# Binding a strand and helix surface of thioredoxin with a nanobody

How does a binder hold a surface that is partly greasy, partly charged and partly bare backbone? This site on thioredoxin from Lacticaseibacillus poses that problem. Its nonpolar groups favor burial, while its charges and backbone amides need partners to replace the water they give up.

Target sequence: MPQTVNTRTWQLTATQHKRVVLDLWAPWCGPCRMIAPMLETLEDELPVTVLRLNIDEDKTATDAFHVQSIPTLILFKDGKAFEKITGAYPKAQLEAHLRQSFQLEETRDDD

Starting nanobody (VHH): QVQLVESGGGVVQPGRSLRLSCAASGSTSRINVMGWYRQAPGKQRELVASITIGNGRTNYADSVKGRFTISRDNSKNTMYLQMNSLKPEDTAVYYCYAIKLDPYGPTTERVYMYWGQGTQVTVSS

Co-folded model of the target and the binder:
Amino acid sequence: MPQTVNTRTWQLTATQHKRVVLDLWAPWCGPCRMIAPMLETLEDELPVTVLRLNIDEDKTATDAFHVQSIPTLILFKDGKAFEKITGAYPKAQLEAHLRQSFQLEETRDDD
Amino acid sequence: QVQLVESGGGVVQPGRSLRLSCAASGSTSRINVMGWYRQAPGKQRELVASITIGNGRTNYADSVKGRFTISRDNSKNTMYLQMNSLKPEDTAVYYCYAIKLDPYGPTTERVYMYWGQGTQVTVSS
């Protein structure tokens, strides 16, 4: 289940997990609401932790990562941000990208 | 490829002031944010203050609002933290940080975080 974070907790919480996807969203953002269940499913399927940060309630993340549109995902590995993904994508495309970015090689030699 | 060098730490009595400096060098053209974290003994690193390079917007931790001021000298790629009315709970190692964004596709950017080595600030009577 994706965890909700805020101004005080998002940075610390991102350091507490090996692989983090920080979802920057807002209630008024239709595409953000469309990808939310997708991110929940991906958290179950991949060894990643999804954090959700409502940008109406926080400017530190949007300033830090120069966020100009939402949804935006910030990827962290070992507590360090390394990638910013802007926009909404189909689940299969997002999953493939996350597997590549986190180096979660899918070994499907027998199938 | 960004080097950050902090200076200005020291030992001071409560109520006094210190000014920290952070000089950035190397590939600094795409630095988006600079700021300060601190880490007290036995505690986790916490954000103190940040400044966005493009629009100059600042953010502060609640514990330092009204006492600390972050600023930047654009001509020198140097950031400052003016720390007034220091308290014992401000004792920590202060780290300068910078975030650089590097676009590599139409909707994707690489994120690079850089840290300085830290400068000790000790506030004690």
């Amino acid at each position: 289940m994706p965890q909700t974070v805020n101004t005080r907790t998002w940075q610390l919480t991102a350091t507490q997990h090996k692989r983090v996807v920080l979802d920057l969203w807002a209630p008024w953002c239709g595409p953000c609401r469309m990808i939310a269940p997708m991110l929940e499913t991906l958290e179950d399927e991949l060894p990643v932790t999804v954090l959700r940060l409502n940008i109406d309630e926080d400017k530190t993340a949007t300033d830090a990562f120069h966020v100009q549109s939402i949804p935006t995902l910030i990827l962290f590995k070992d507590g360090k941000a390394f990638e910013k993904i802007t926009g909404a994508y189909p689940k299969a495309q997002l999953e493939a990208h996350l597997r590549q970015s986190f180096q979660l090689e899918e070994t499907r030699d027998d199938d | 490829q960004v080097q950050l060098v902090e200076s200005g730490g020291g030992v001071v009595q409560p109520g006094r002031s210190l000014r920290l400096s952070c000089a950035a060098s190397g590939s600094t053209s795409r630095i988006n944010v600079m700021g300060w974290y601190r880490q007290a003994p036995g505690k986790q690193r916490e954000l103190v203050a940040s400044i966005t390079i493009g629009n100059g917007r600042t953010n502060y931790a609640d514990s330092v609002k009204g006492r600390f001021t972050i600023s930047r000298d654009n001509s020198k790629n140097t950031m400052y933290l003016q720390m007034n009315s220091l308290k014992p709970e401000d004792t920590a190692v202060y780290y300068c940080y910078a975030i650089k964004l590097d676009p590599y596709g139409p909707t994707t950017e690489r994120v690079y975080m850089y840290w300085g080595q830290g400068t000790q600030v000790t506030v004690s009577s």

Every structure and binding effect described here is inferred by computation rather than observed. Residues are numbered sequentially along each chain, not by an antibody scheme.

In the starting model, the binder's CDR3 runs along the target strand that spans Lys80 to Thr86, forming backbone hydrogen bonds with it. CDR3 also reaches target Ala64, Phe65 and His66. CDR1 touches target Ala64, CDR2 meets target Asp63, and the framework contacts a helix carrying target Gln11 and Leu12.

Each design is made from, and compared with, the best design so far. Its changes are carried forward only if it improves on that design.

## 1. I99P/Y104G

The predicted effect of I99P/Y104G is a loss of binding. Binder Ile99 rests against target Ala64 and Phe65, whereas proline only grazes Ala64. Binder Tyr104 lies against target Glu83 and hydrogen-bonds to it, while glycine makes no lasting contact. CDR1 and CDR2 gain some contacts, but these apparently do not compensate. Either change could be responsible.

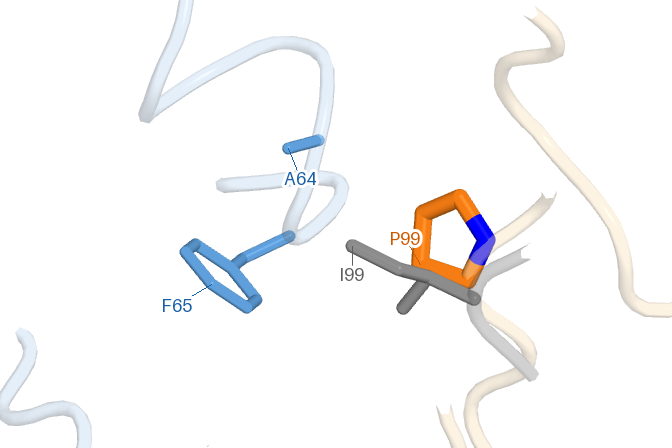
I99P beside target Ala64 and Phe65, with the old side chain in gray, the new one in orange and target residues in blue. In every panel, a dashed line is a polar contact in that particular model; some don't hold up in repeat predictions, and the text doesn't count them.

## 2. R57K/M113F

With R57K/M113F, the binder is expected to grip the target less well. Lysine at binder position 57 keeps the salt bridge to target Asp63 but loses arginine's packing against it. Binder Phe113 keeps methionine's contact with target Ala81 and adds Phe65, which binder Ile99 stops touching. The ring may simply displace a useful neighbor, although the two changes cannot be separated.

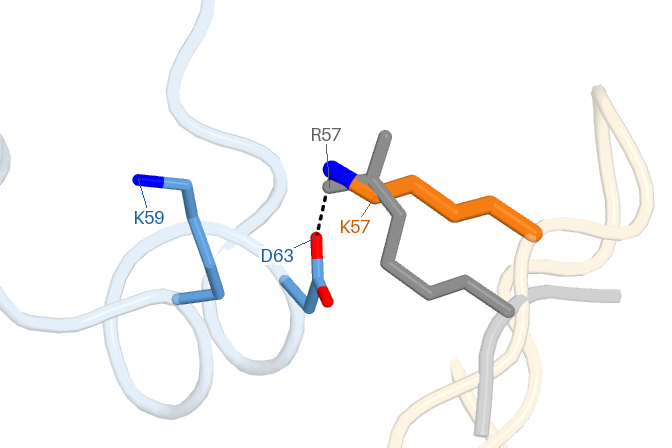
R57K with target Lys59 and Asp63.

## 3. N59S/V111E

The N59S/V111E variant is predicted to be a much weaker binder, and it cannot be placed reliably on the target. Binder Asn59 had hydrogen-bonded to target Asp63. Binder Val111 had nestled among target Phe65 and Ala81 through Lys84, its backbone bonded to Phe82. Burying a carboxylate there, close to target Glu83, is a plausible cause, though the serine may contribute.

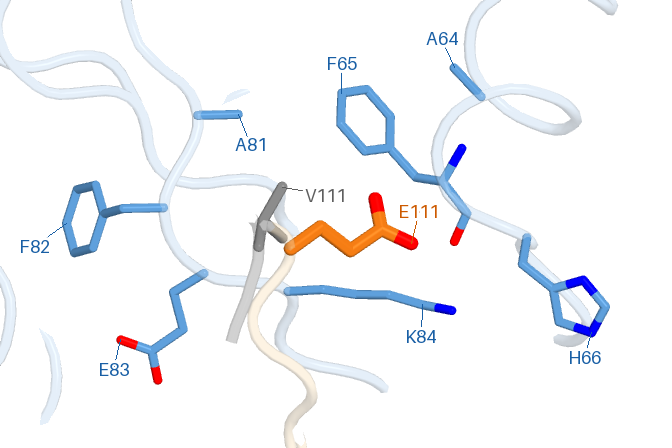
V111E laid onto the earlier design's pose, near target Phe65 and Ala81 through Lys84.

## 4. E109R

As a result of E109R, predicted affinity is lost. Binder Glu109 in CDR3 meets target Lys84 through backbone hydrogen bonding, packing and a salt bridge. Arginine retains the first two but replaces an opposite charge with a like one, which probably explains the drop. The hydrogen bond from binder Tyr104 to target Glu83 also disappears, as does the packing of binder Arg57 against target Asp63.

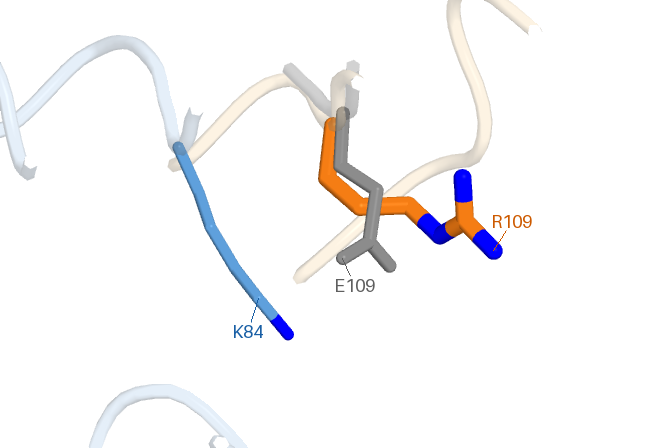
E109R with target Lys84.

## 5. V111L

The prediction for V111L is a large loss of binding, with no dependable model of the complex. Leucine is nonpolar like valine, but it is longer and branches farther from the backbone. Binder position 111 sits between target Phe65 and the strand, so the likely problem is fit. Because this change comes alone, it shows that hydrophobicity is not enough here.

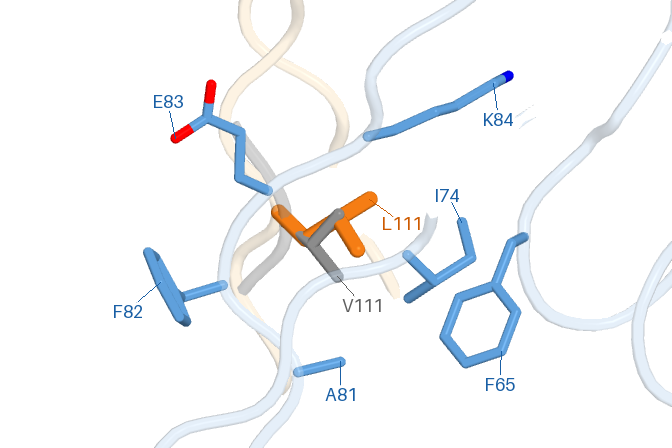
V111L among target Phe65, Ile74 and Ala81 through Lys84.

## 6. R57W/Y104Q

With R57W/Y104Q, the modelled grip on the target is far worse, and no convincing bound arrangement emerges. Tryptophan cannot reproduce the salt bridge from binder Arg57 to target Asp63. Glutamine can donate a hydrogen bond, but it lacks the ring that binder Tyr104 lays against target Glu83. Partners of both acidic residues change together, so neither change can take the blame alone.

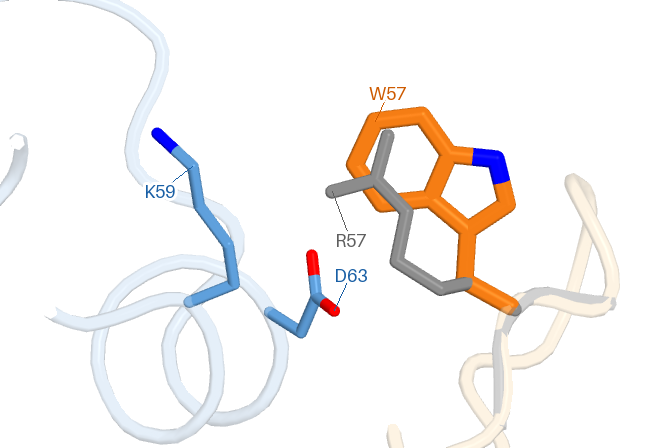
R57W laid onto the earlier design's pose, near target Lys59 and Asp63.

## 7. N32P/T107V

The N32P/T107V variant is predicted to bind about as well as the best design so far, and it is not kept. Proline at binder position 32 settles against target His66, which asparagine only brushes. Valine at binder position 107 preserves the backbone bond to target Thr86 and trades threonine's hydrogen bond to target Tyr89 for packing. That hydroxyl may be dispensable, unless the proline offsets its loss.

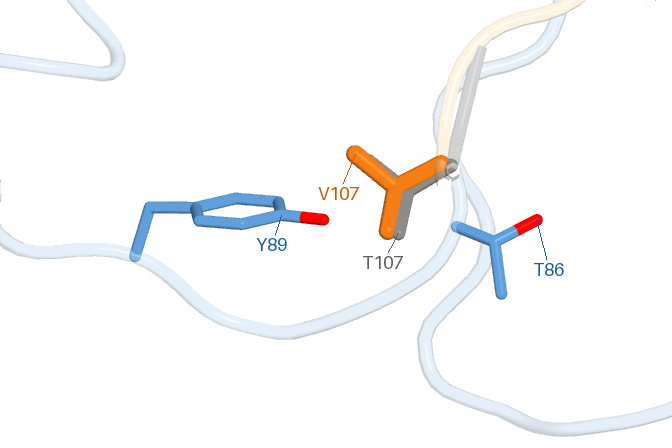
T107V with target Thr86 and Tyr89.

## 8. N59Y

As a result of N59Y, predicted affinity is gained. The binder gives up the hydrogen bond from Asn59 in CDR2 to target Asp63, and the larger tyrosine lies against target Thr7 and Thr60. Elsewhere, binder Met113 gains contact with target Lys80, while binder Thr108 eases off target Ile85. Covering the threonines seems worth more than the lost bond, perhaps because binder Arg57 still partners Asp63. This becomes the best design so far.

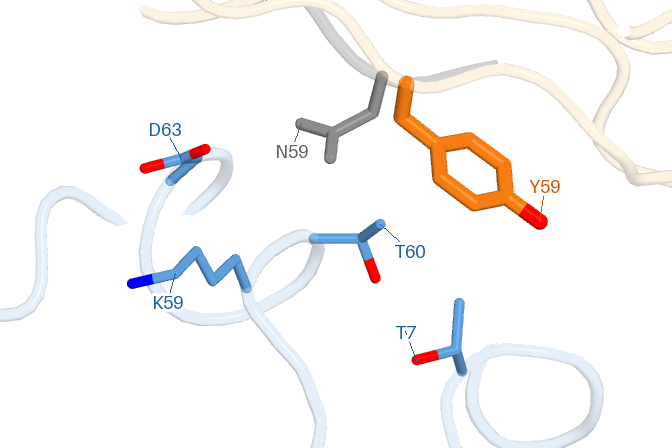
N59Y with target Thr7, Lys59, Thr60 and Asp63.

## 9. L101R

The computed effect of L101R is a large loss of binding, and the complex no longer takes a well-defined form. Binder Leu101 in CDR3 had covered target Phe65 and His66. Arginine brings a long, charged, strongly hydrated side chain to that aromatic surface. It probably fits poorly and is costly to strip of water.

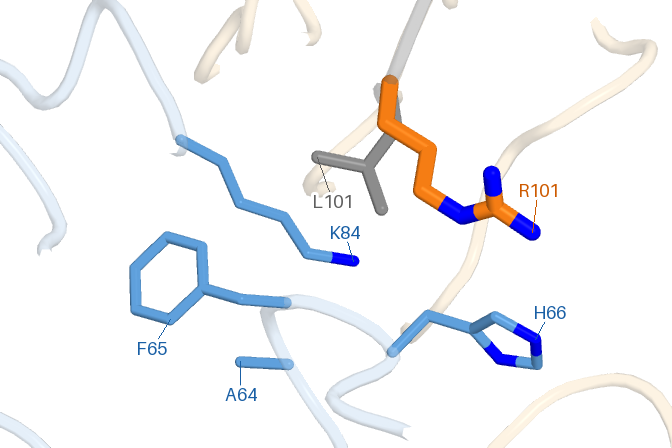
L101R near target Ala64, Phe65, His66 and Lys84.

## 10. Y59N/D102E

With Y59N/D102E, the binder is expected to grip about as well as before, so Tyr59 and Asp102 stay. Binder Asn59 regains its hydrogen bond to target Asp63 and touches Thr60, but loses Thr7. Neither acid at binder position 102 holds a steady contact with the target. Since tyrosine outperforms asparagine in design 8, the tie hints that Glu102 compensates, although no contact of its own shows how.

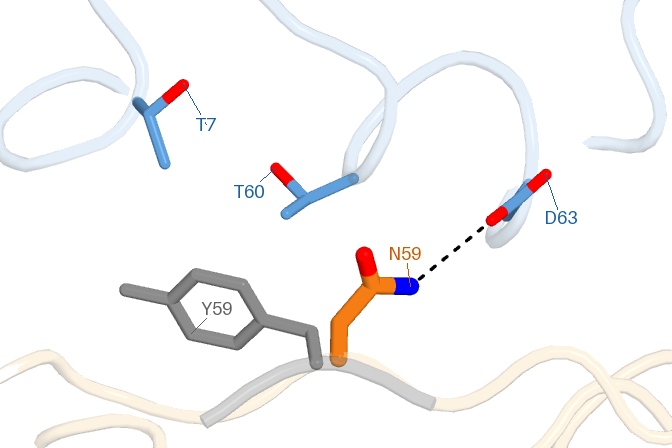
Y59N with target Thr7, Thr60 and Asp63.

## 11. V111N

Against the best design so far, the V111N variant is predicted to be a much weaker binder, with no trustworthy placement on the target. Asparagine is close to valine in size, but its amide needs hydrogen-bond partners that the face of target Phe65 cannot readily supply. Together with the leucine result, this suggests that binder position 111 demands both the right shape and a nonpolar surface.

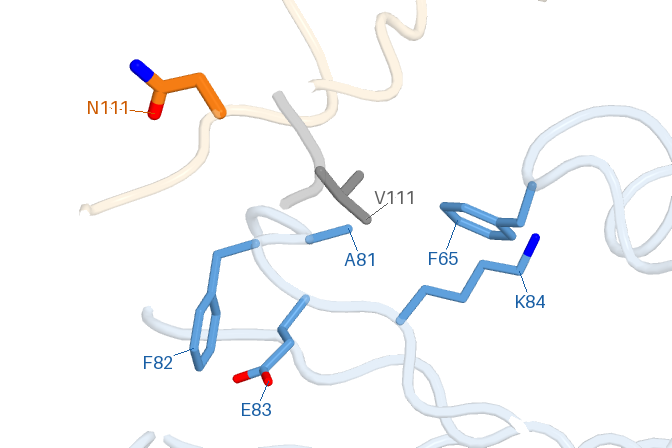
V111N laid onto the earlier design's pose, among target Phe65 and Ala81 through Lys84.

## 12. T108D

As a result of T108D, predicted affinity falls sharply. Binder Thr108 only skims target Glu83, Lys84, Ile85 and His97. Aspartate puts a negative charge close to Glu83, and binder Tyr104 loses both its hydrogen bond and its packing with that residue. Repulsion is the likely cause, a reminder that a lightly engaged position can still do considerable harm.

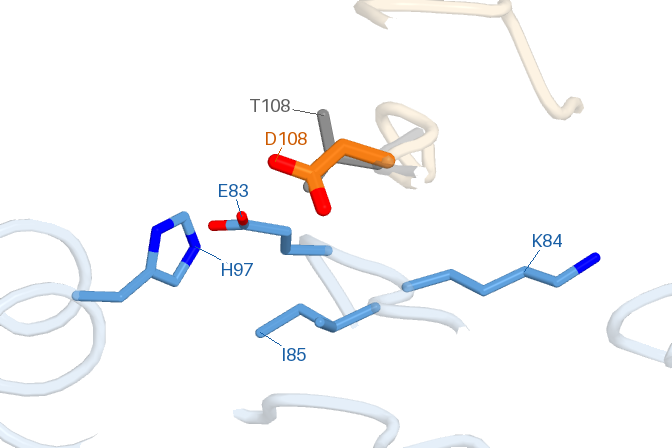
T108D near target Glu83, Lys84, Ile85 and His97.

## 13. E109Y

The prediction for E109Y is a loss of binding. Tyrosine at binder position 109 keeps the backbone bond and packing with target Lys84, but it cannot form the salt bridge. A neutral residue and the positive arginine of design 4 therefore both fall short. The simplest inference is that glutamate's negative charge contributes in its own right.

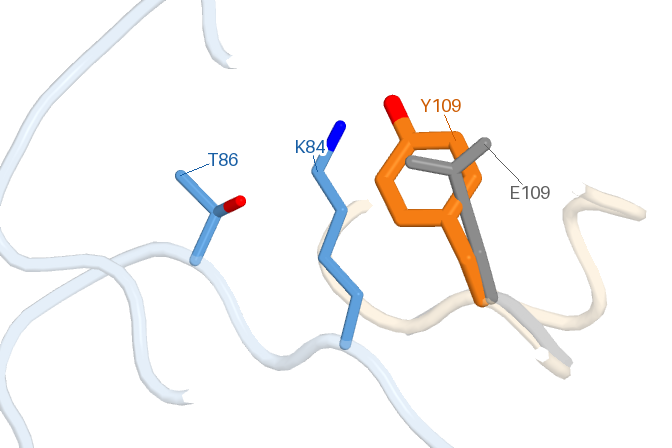
E109Y with target Lys84 and Thr86.

## 14. V33Q/D102E

With V33Q/D102E, the binder is predicted to grip the target better. Glutamine at binder position 33 in CDR1 rests against target Ala64, as valine does, and binder Glu102 again has no persistent target contact. Binder Thr108 recovers its contact with target Ile85. These small differences do not clearly explain the gain or assign it to one change. Both changes join Tyr59 in the new best design so far.

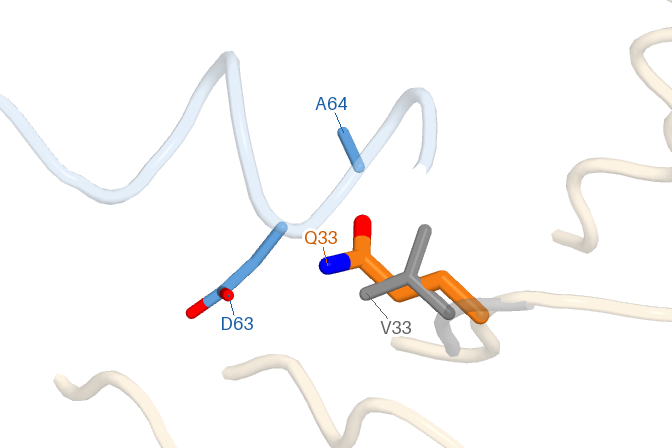
V33Q with target Asp63 and Ala64.

## 15. T52Y/Y104H

The T52Y/Y104H variant is expected to be a far weaker binder, and its position on the target cannot be modelled with confidence. Binder Thr52 in CDR2 had only brushed target Asp63, and a tyrosine may crowd that spot. Histidine at binder position 104 may be too short to meet target Glu83 as tyrosine does. Every design replacing Tyr104 has fared worse, but each also carries another change.

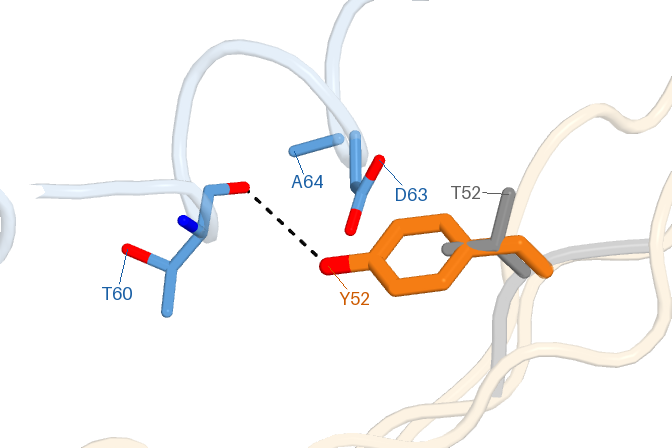
T52Y near target Thr60, Asp63 and Ala64.

## 16. I99L

As a result of I99L, computed affinity is lost. In the best design so far, binder Ile99 leans on target Phe65, and leucine touches both Phe65 and Ala64. The extra contact does not explain a loss. Isoleucine's branching next to the backbone may better support the local conformation of CDR3.

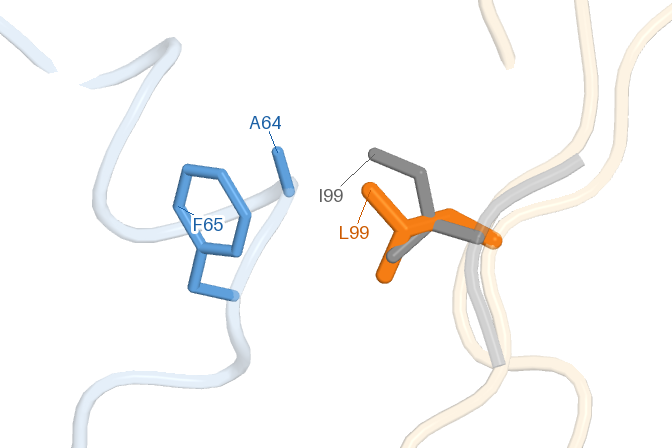
I99L with target Ala64 and Phe65.

## 17. Q33V/I99Y

The predicted effect of Q33V/I99Y is a large loss of binding. Binder Val33 keeps the contact with target Ala64, and binder Tyr99 reaches Ala64 as well as Phe65. Binder Asn32 gains target His66, but binder Met113 loses target Lys80 and Ala81. The bulky ring may push that end of CDR3 off the strand, though reversing the change at position 33 could also contribute.

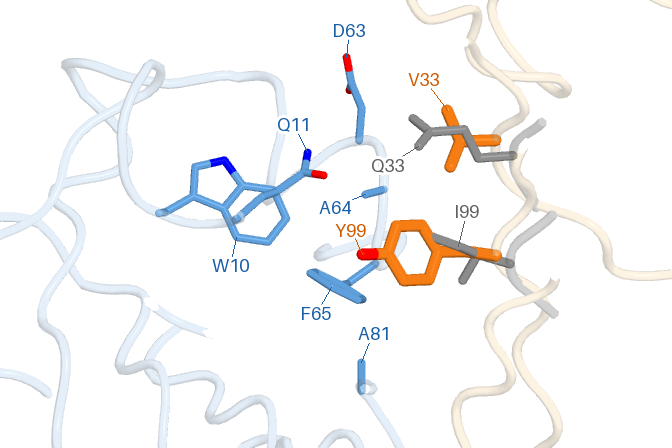
I99Y and Q33V near target Trp10, Gln11, Asp63, Ala64, Phe65 and Ala81.

## 18. T108H/R110M

With T108H/R110M, the modelled grip on the target is worse. Histidine at binder position 108 touches target Ile85 as threonine does, and methionine at binder position 110 grazes target Phe82 as arginine does. Binder Tyr104, however, no longer lies against target Glu83. As in design 12, a change at position 108 accompanies a disturbance of Tyr104, but here the methionine may share responsibility.

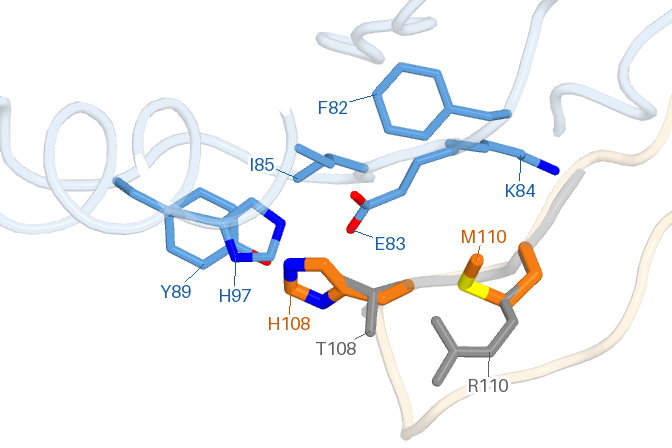
T108H and R110M near target Phe82 through Ile85, Tyr89 and His97.

## 19. L101N/V111I

The L101N/V111I variant is predicted to be a much weaker binder. Binder Asn101 hydrogen-bonds to the backbone of target Phe65 but gives up leucine's packing against Phe65 and His66. Binder Ile111 retains valine's contacts and also reaches target Ile74. Meanwhile, binder Asn32 loses its hydrogen bonds to the backbone of target Asp63 and Ala64. Uncovering the aromatic surface would fit the result of design 9, but crowding by isoleucine is also possible.

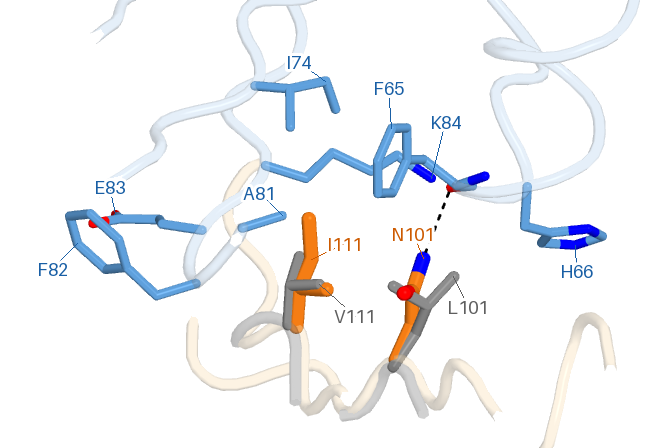
V111I and L101N among target Phe65, His66, Ile74 and Ala81 through Lys84.

## What this target wants from a binder

The best design overall is design 14, which carries V33Q/N59Y/D102E. It is predicted to bind far better than the starting nanobody, and its interface is modelled with confidence.

Final sequence: QVQLVESGGGVVQPGRSLRLSCAASGSTSRINQMGWYRQAPGKQRELVASITIGNGRTYYADSVKGRFTISRDNSKNTMYLQMNSLKPEDTAVYYCYAIKLEPYGPTTERVYMYWGQGTQVTVSS

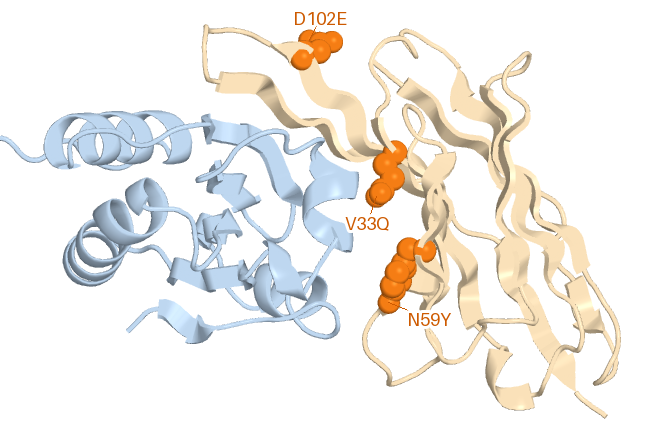
The whole final complex, with the target in pale blue, the binder in pale orange and side chains that differ from the start as orange spheres.

The predictions favor a CDR3 that pairs with the target strand, with binder positions 107, 109 and 111 bonding to the backbone of target Thr86, Lys84 and Phe82. Around target Phe65, they favor closely fitted aliphatic side chains: binder Val111, Leu101 and Ile99. Even leucine is a poor substitute at 111 or 99.

At the target's charged residues, the models favor complementary partners: binder Glu109 for Lys84 and, on evidence from paired changes only, binder Arg57 for Asp63 and binder Tyr104 for Glu83. At the edge of the site, they favor binder Tyr59 over target Thr7 and Thr60. Binder Gln33 and Glu102 help as a pair, for reasons the contacts leave unclear.

The predictions argue against polar or charged side chains at binder positions 101 and 111, an acid at 108 beside target Glu83, removing the acid at 109 and, less certainly, a bulky ring at 99. Near Phe65, they favor keeping the existing fit over reaching for extra contacts.